User: How can a nanobody grip a site where greasy aromatic rings lie beside charged groups that are costly to pull out of water? The target is a protein adenylyltransferase, possibly just one domain of it.

Target sequence: MAEYNFRVNVMGMSEDVKKRREEILEIAASHGVRKTRIFGSVARGEDTPESDIDFLVEFEPDRSLIDQVALINDLEELLGRKVDVVTEKSLHWFIRDDVLREAISL

Starting nanobody: QVQLQESGGGLVQAGGSLRLSCTTSGFTYPNAINSWFRQAPGEEREFVGAIKWSSDTTDYADSVEGRFTISRDNAKNTFYLQMNSLKTEDTAVYYCARARPGSYLFRFAEGYDVWGQGTQVTVSS

A model of the two together, with the target as the first chain:
Amino acid sequence: MAEYNFRVNVMGMSEDVKKRREEILEIAASHGVRKTRIFGSVARGEDTPESDIDFLVEFEPDRSLIDQVALINDLEELLGRKVDVVTEKSLHWFIRDDVLREAISL
Amino acid sequence: QVQLQESGGGLVQAGGSLRLSCTTSGFTYPNAINSWFRQAPGEEREFVGAIKWSSDTTDYADSVEGRFTISRDNAKNTFYLQMNSLKTEDTAVYYCARARPGSYLFRFAEGYDVWGQGTQVTVSS
């Protein structure tokens, strides 16, 4: 029961992110992102207007923290909500598999 | 709907032991993270340790590693903080908490949306 409901919620990605998908991907690419996923409440369609939007990204090898901060700022401007950006390598081992399991590609 | 209630706090001599309980109610999701935080007067809430609901996997703050142990009893909807070799620095209000689903911020209070009311632990010298 809980597993079925969880799967349905994961397929119900937040409409805010869906309608801006192409813009999000263009911004991410401009900062050297190769792969963009979302996770957390937005990925499950369980977010509120106050919820952060969590992105899991893979940068090109030559990108730095400056690119990550700039990406956050541009996405916050686009979406009007607080955004966080993490990479797979930056995830603590305690939660890495959980985040990867729920993440949804844009 | 999720509610948390701590119990087991009290006064204990340095070097002693104390066990806290956190009883949970309401719906639980498969990868839920349950944690203990503590707060001394004038300080921010400090992460103590976390346990995953489904796997008994735990992680601890460096300051308590080797002295504190988190465990759970699913039949009782309860998880525990066993505190050994207590120090006066461990004096604080201890809170149990549940992380927002999918939160990667499990070591920080910002990652948690459900909190107990707290139980006082006082370690005297």

Model: It has to cover the nonpolar surface while leaving charges hydrated or paired. All structures and binding outcomes here are computed from models of the complex, not measured. Numbering runs sequentially along each chain, without an antibody scheme, and every mutation is in the binder.

User: Does Asn34 to Asp favour or disfavour binding?

Model: It is predicted to do neither. Neither side chain at this CDR1 position keeps contact with the target, so the starting nanobody remains the working design.

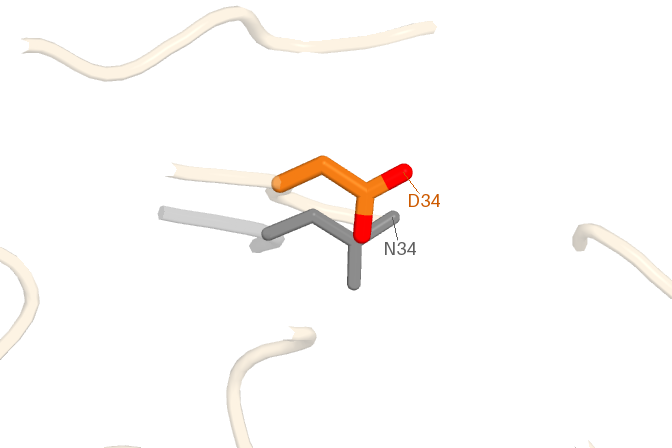
Asn34 to Asp, with the old side chain gray and the new one orange; target residues, blue in other close-ups, are too distant to appear. Dashes in these pictures mark polar contacts in a single prediction; only those that persist from model to model count as bonds in the text.

User: Does the mutant with Ile33 to Leu, Thr57 to Arg and Arg107 to Asn gain or lose affinity?

Model: It loses a great deal of predicted affinity and cannot be placed reliably. Beforehand, Ile33 in CDR1 rests against target Phe94, Thr57 in CDR2 meets target Trp93 and Phe94, and Arg107 in CDR3 grazes target His92. The fit around those rings may be disrupted.

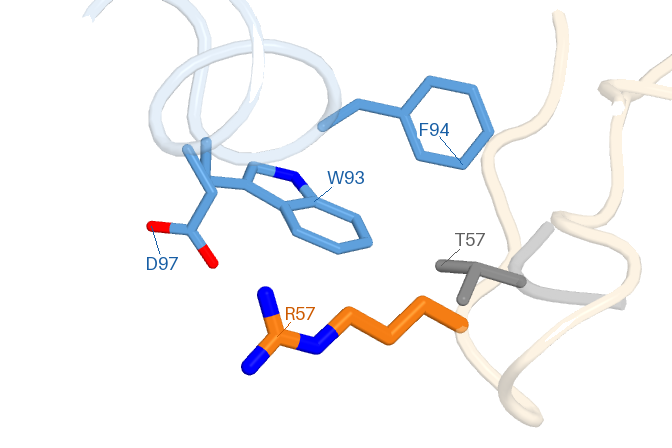
Thr57 to Arg, with target Trp93, Phe94 and Asp97.

User: If we change Ala50 to Val, does the binder hold on any differently?

Model: Yes, it is expected to lose hold, and no dependable binding mode emerges. The methyl of Ala50 in CDR2 lies against target Phe94, probably leaving too little room for a branched side chain.

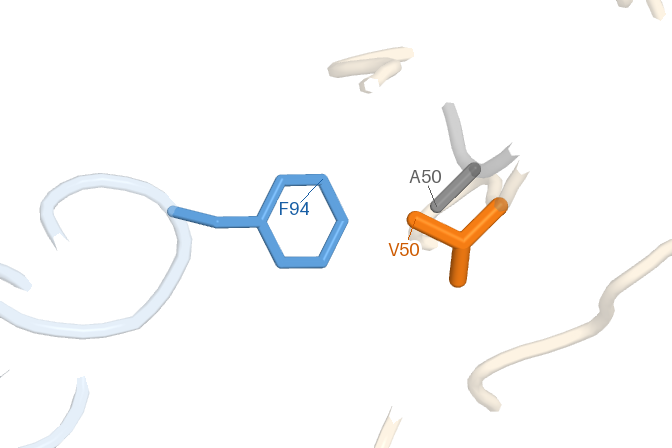
Ala50 to Val, with target Phe94.

User: Any binding penalty from Ser54 to Ala, Leu105 to Arg and Phe106 to His?

Model: None; it's a predicted bonus, and this becomes the working design. In CDR3, Arg105 forms a salt bridge with target Asp84, where leucine has no lasting contact. His106 meets target His92, Phe94 and Ile95, as phenylalanine does, while position 54 in CDR2 stays out of contact. The charge pair may help, but this mutant cannot apportion credit.

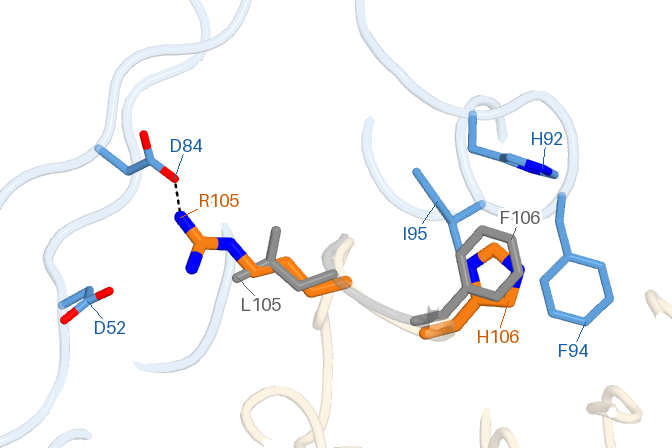
Phe106 to His and Leu105 to Arg, with target Asp84, His92, Phe94 and Ile95.

User: Do Ser103 to Ala, His106 to Arg and Arg107 to Tyr together favour binding?

Model: They strongly disfavour it in the model, leaving the binder's placement uncertain. Ser103 and Arg107 only brush the target, so I suspect the exchange of histidine's compact ring for a long cation beside target His92, Phe94 and Ile95.

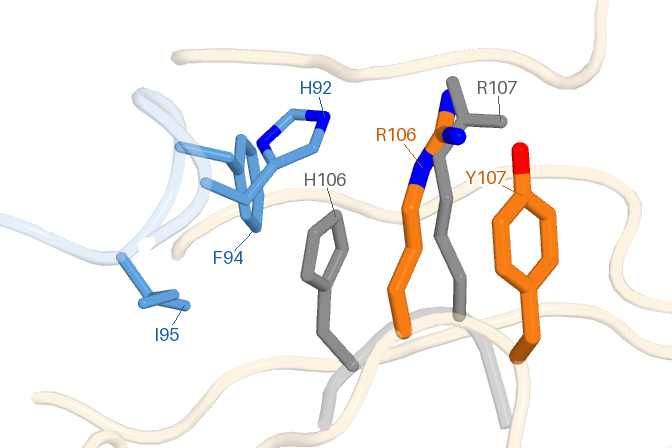
His106 to Arg and Arg107 to Tyr, overlaid on the earlier pose, with target His92, Phe94 and Ile95.

User: Does Ser103 to Ala alone gain or lose affinity?

Model: Neither; predicted affinity is about the same, and serine stays. Both residues skim target Ile95, which points to the other two mutations as the source of the preceding loss.

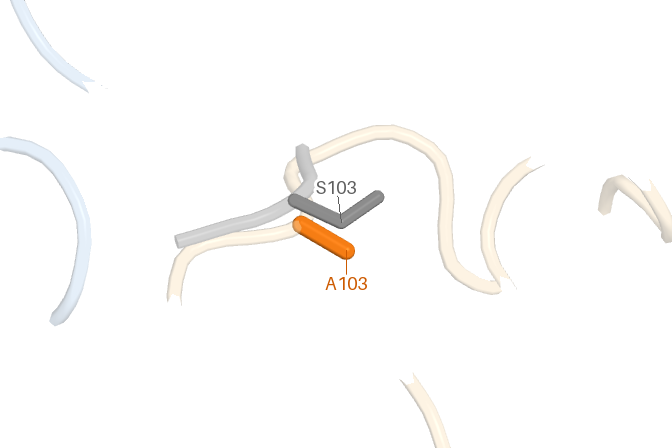
Ser103 to Ala, with no target residue near enough to draw.

User: With Ala50 to Trp, Pro101 to Phe and Gly102 to Tyr, does the hold change?

Model: Yes, the modelled hold is far weaker, with no trustworthy arrangement. Ala50 normally abuts target Phe94. In CDR3, the Pro101 backbone hydrogen-bonds to target Arg44, and Gly102 lightly touches target Gly40, Arg44 and Glu102. Three bulky rings plausibly overcrowd these spaces.

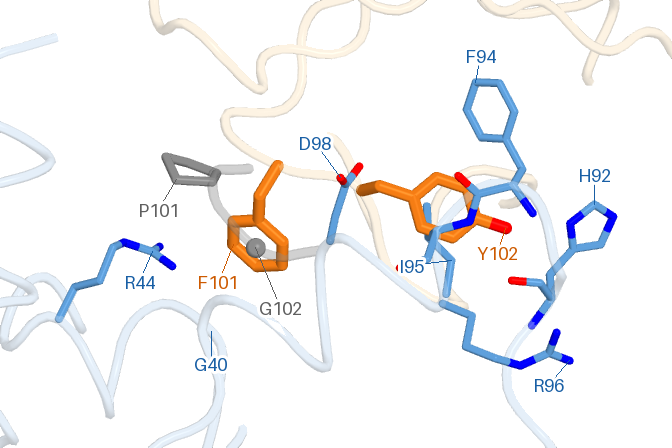
Pro101 to Phe and Gly102 to Tyr, overlaid on the earlier pose, with target residues including Gly40, Arg44, Ile95 and Asp98.

User: Any penalty from Ala99 to Leu?

Model: None; it's a large predicted bonus, and Leu99 joins the working design. This CDR3 position goes from no steady contact to just reaching target Ile95, while binder Tyr104 stops leaning on that residue. Such small changes don't explain the gain, though leucine might brace the loop.

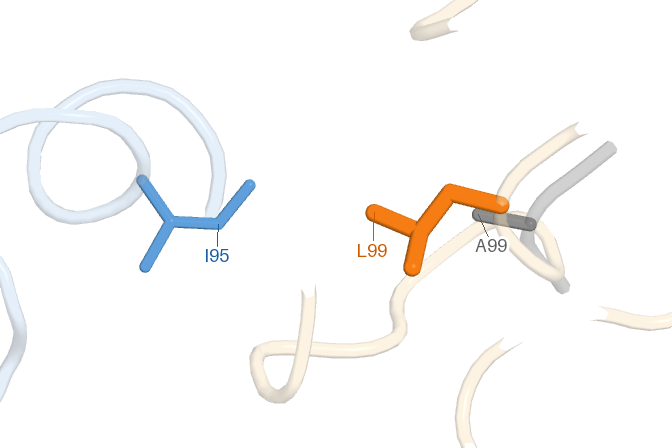
Ala99 to Leu, with target Ile95.

User: Does reverting His106 to Phe favour or disfavour binding?

Model: It is predicted to disfavour binding strongly, so histidine stays. Phenylalanine keeps target His92 and Phe94, and both it and binder Tyr104 pick up target Ile95. However, Pro101 loses its backbone hydrogen bond to target Arg44, and Tyr104 leaves target Leu91. The larger ring may shift CDR3 as a whole.

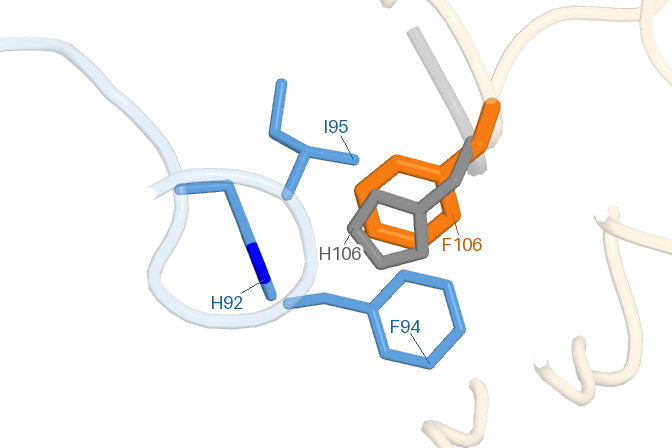
His106 to Phe, with target His92, Phe94 and Ile95.

User: With Leu99 present, does Ser103 to Ala gain or lose affinity?

Model: Again neither, by prediction, and serine is kept. Contact with target Ile95 remains marginal, and binder Tyr104 regains that residue without evident benefit.

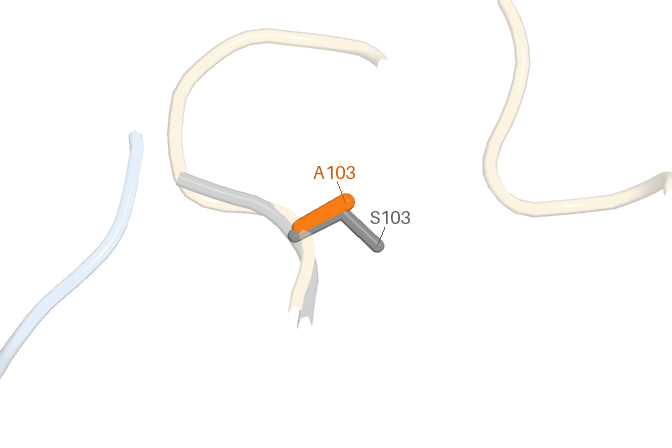
Ser103 to Ala, with no target residue in drawing range.

User: If we swap in Asn34 to Asp, Thr57 to Ile and Pro101 to Arg, is the hold any different?

Model: Yes, it is expected to hold on better, and all three enter the working design. Asp34 remains out of contact. Ile57 covers target Trp93 and Phe94 as threonine does, but with a greasier surface. Binder Arg101 keeps the backbone hydrogen bond to target Arg44 and also lies against it, perhaps offsetting the repulsion between their charges. Their separate contributions are unresolved.

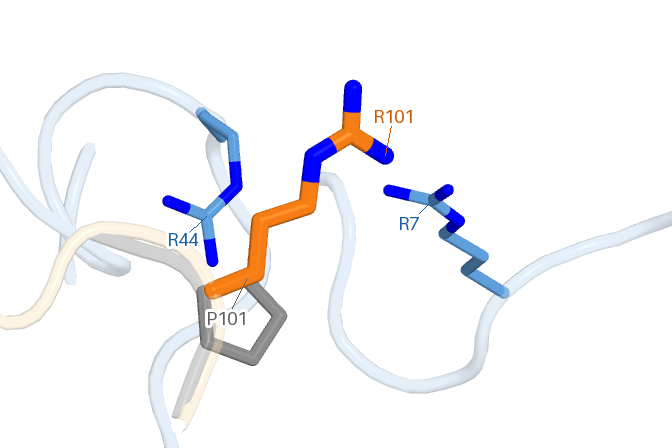
Pro101 to Arg, with target Arg7 and Arg44.

User: Any penalty from Asn31 to Thr, Asp59 to Asn and Leu99 to Glu?

Model: Yes, a predicted penalty. Position 31 in CDR1 loses its faint contact with target Asp98 and Arg101, and position 99 with target Ile95, while position 59 in CDR2 still meets target Trp93 and Phe94. Binder Tyr104 trades target Asp84 and Val86 for Gly40, Ile95 and Asp98, forfeiting its hydrogen bond. Replacing leucine with a charge may rearrange the loop.

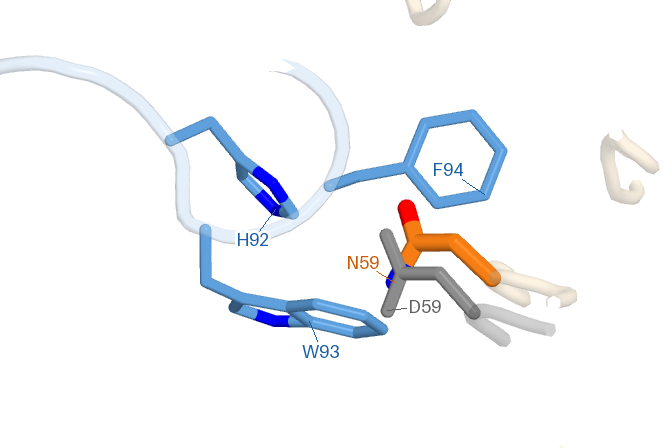
Asp59 to Asn, with target His92, Trp93 and Phe94.

User: Do Ala50 to Leu, Asp59 to Leu and Ser103 to Phe favour or disfavour binding?

Model: They heavily disfavour predicted binding, and no convincing complex forms. Ala50 and Asp59 ordinarily sit against target Phe94, with Ser103 at the edge of target Ile95. Added hydrophobicity probably cannot compensate for a poor fit.

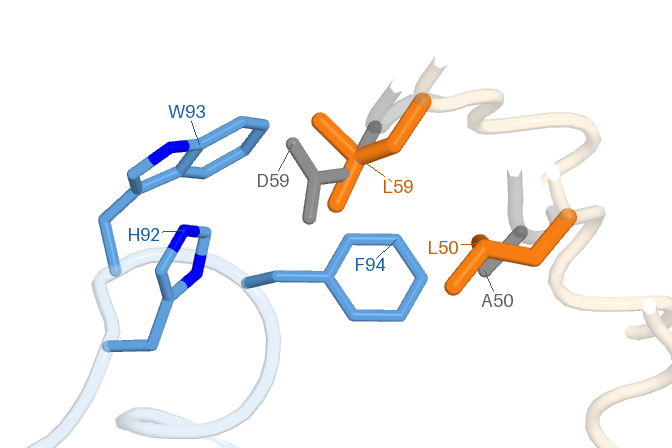
Asp59 to Leu and Ala50 to Leu, with target His92, Trp93 and Phe94.

User: Does the mutant with Asn31 to Phe, Gly102 to Pro and Tyr104 to Phe gain or lose affinity?

Model: Its computed affinity falls sharply. Phe104 still meets target Phe39, Asp84 and Val86 but lacks the hydroxyl that bonds to Asp84. Pro102 settles against target Asp98, Phe31 has no lasting contact, and binder Arg101 loses its backbone bond to target Arg44. Either missing hydrogen bond could matter, as could proline's rigidity.

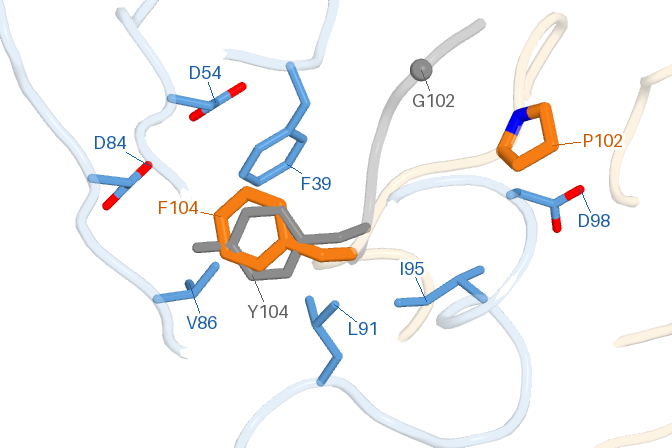
Tyr104 to Phe and Gly102 to Pro, with target residues including Phe39, Asp84, Val86 and Asp98.

User: Do Lys52 to Arg, Asp59 to Gly and His106 to Gly alter the hold?

Model: Yes, the predicted hold is much weaker, and the geometry is unresolved. Lys52 in CDR2 lies along target Phe94, hydrogen-bonds to its backbone and forms a salt bridge with target Asp98. Arginine may not reproduce that fit, and the glycines remove two other side chains around the same ring.

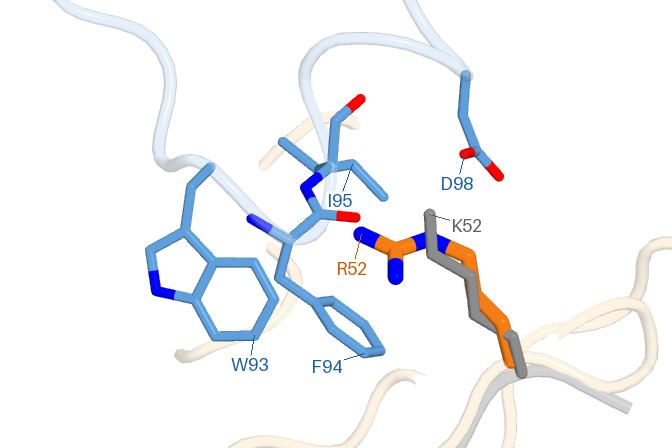
Lys52 to Arg, overlaid on the earlier pose, with target Trp93, Phe94, Ile95 and Asp98.

User: Any penalty from Lys52 to Leu, Ile57 to Val and Arg105 to Lys?

Model: Yes, a large predicted one, without a reliable bound structure. Leucine cannot supply the salt bridge or hydrogen bond of Lys52, making it my main suspect. Valine also offers less surface to target Trp93 and Phe94, whereas Arg105 by now only grazes target Asp84.

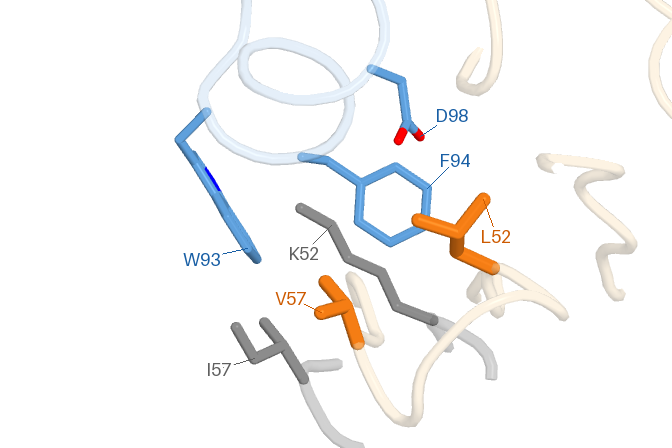
Lys52 to Leu and Ile57 to Val, with target Trp93, Phe94 and Asp98.

User: Do Arg101 to Gln, Tyr104 to Val and His106 to Thr favour or disfavour binding?

Model: They greatly disfavour it in the model. Gln101 merely brushes target Arg44, without the backbone bond. Val104 retains target Phe39 and Leu91 but loses Asp84 and Val86, and Thr106 loses target His92. Both pick up target Ile95, apparently a poor substitute.

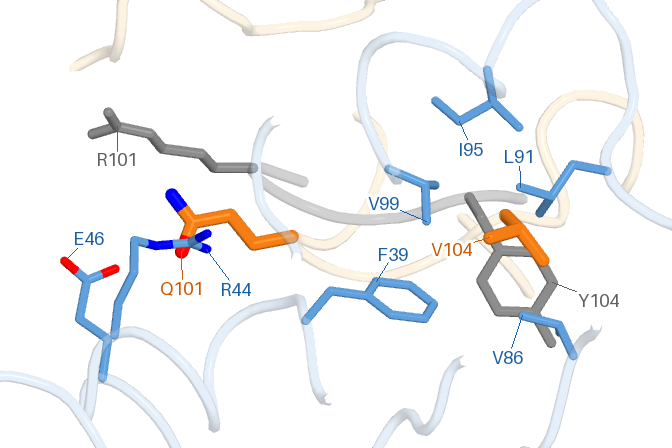
Tyr104 to Val and Arg101 to Gln, with target residues including Phe39, Arg44, Leu91 and Ile95.

User: Does Ser103 to Trp gain or lose affinity?

Model: It loses predicted affinity. Despite its size, tryptophan only skims target Ile95, as serine does, and binder Tyr104 no longer sits snugly against target Asp84. The bulk may nudge this neighbour aside.

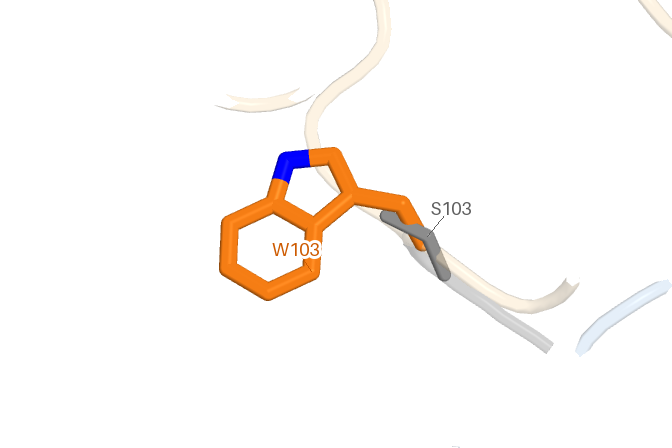
Ser103 to Trp, with no target residue close enough to show.

User: With Ala50 to Leu alone, does the binder hold on differently?

Model: Yes, it is expected to lose much of its hold, and its placement becomes uncertain. Together with the valine result, this suggests that the space beside target Phe94 fits little more than alanine's methyl.

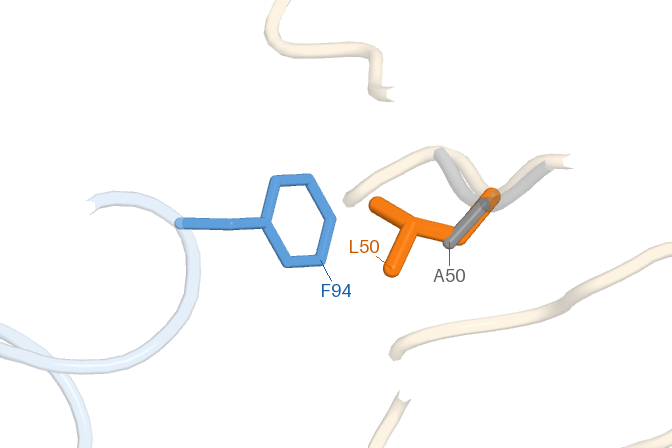
Ala50 to Leu, overlaid on the earlier pose, with target Phe94.

User: Which design comes out best?

Model: The working design, carrying Asn34 to Asp, Ser54 to Ala, Thr57 to Ile, Ala99 to Leu, Pro101 to Arg, Leu105 to Arg and Phe106 to His. It is predicted to bind far better than the start, through a confidently modelled interface.

Final sequence: QVQLQESGGGLVQAGGSLRLSCTTSGFTYPNAIDSWFRQAPGEEREFVGAIKWASDITDYADSVEGRFTISRDNAKNTFYLQMNSLKTEDTAVYYCARLRRGSYRHRFAEGYDVWGQGTQVTVSS

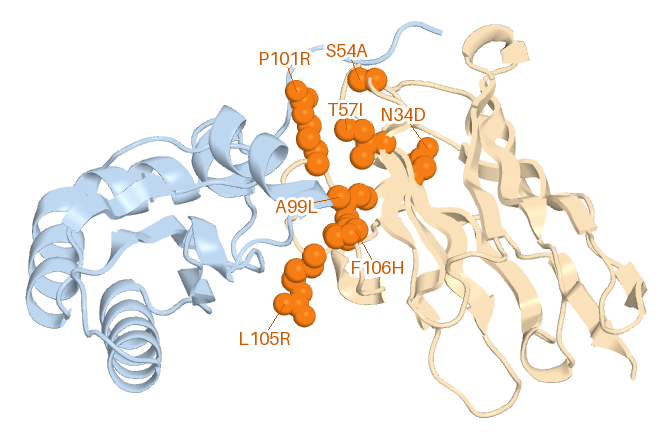
The final complex, with the target pale blue, the binder pale orange and the mutated side chains as orange spheres.

User: What does this target want from a binder?

Model: The predictions favour a close fit around target Phe94, built from binder Ile33, Ala50, Lys52, Ile57, Asp59 and His106. Single mutations support a small residue at 50 and histidine over phenylalanine at 106. Lysine at 52, pairing with target Asp98, and nonpolar isoleucine at 57 have support only from combined mutants.

In CDR3, they favour leucine at 99, a backbone at 101 placed to bond with target Arg44, and tyrosine at 104, with its ring against target Phe39, Val86 and Leu91 and its hydroxyl on target Asp84. They argue against bulk at 50 or 103, and against trading those hydrogen bonds for more contact with target Ile95.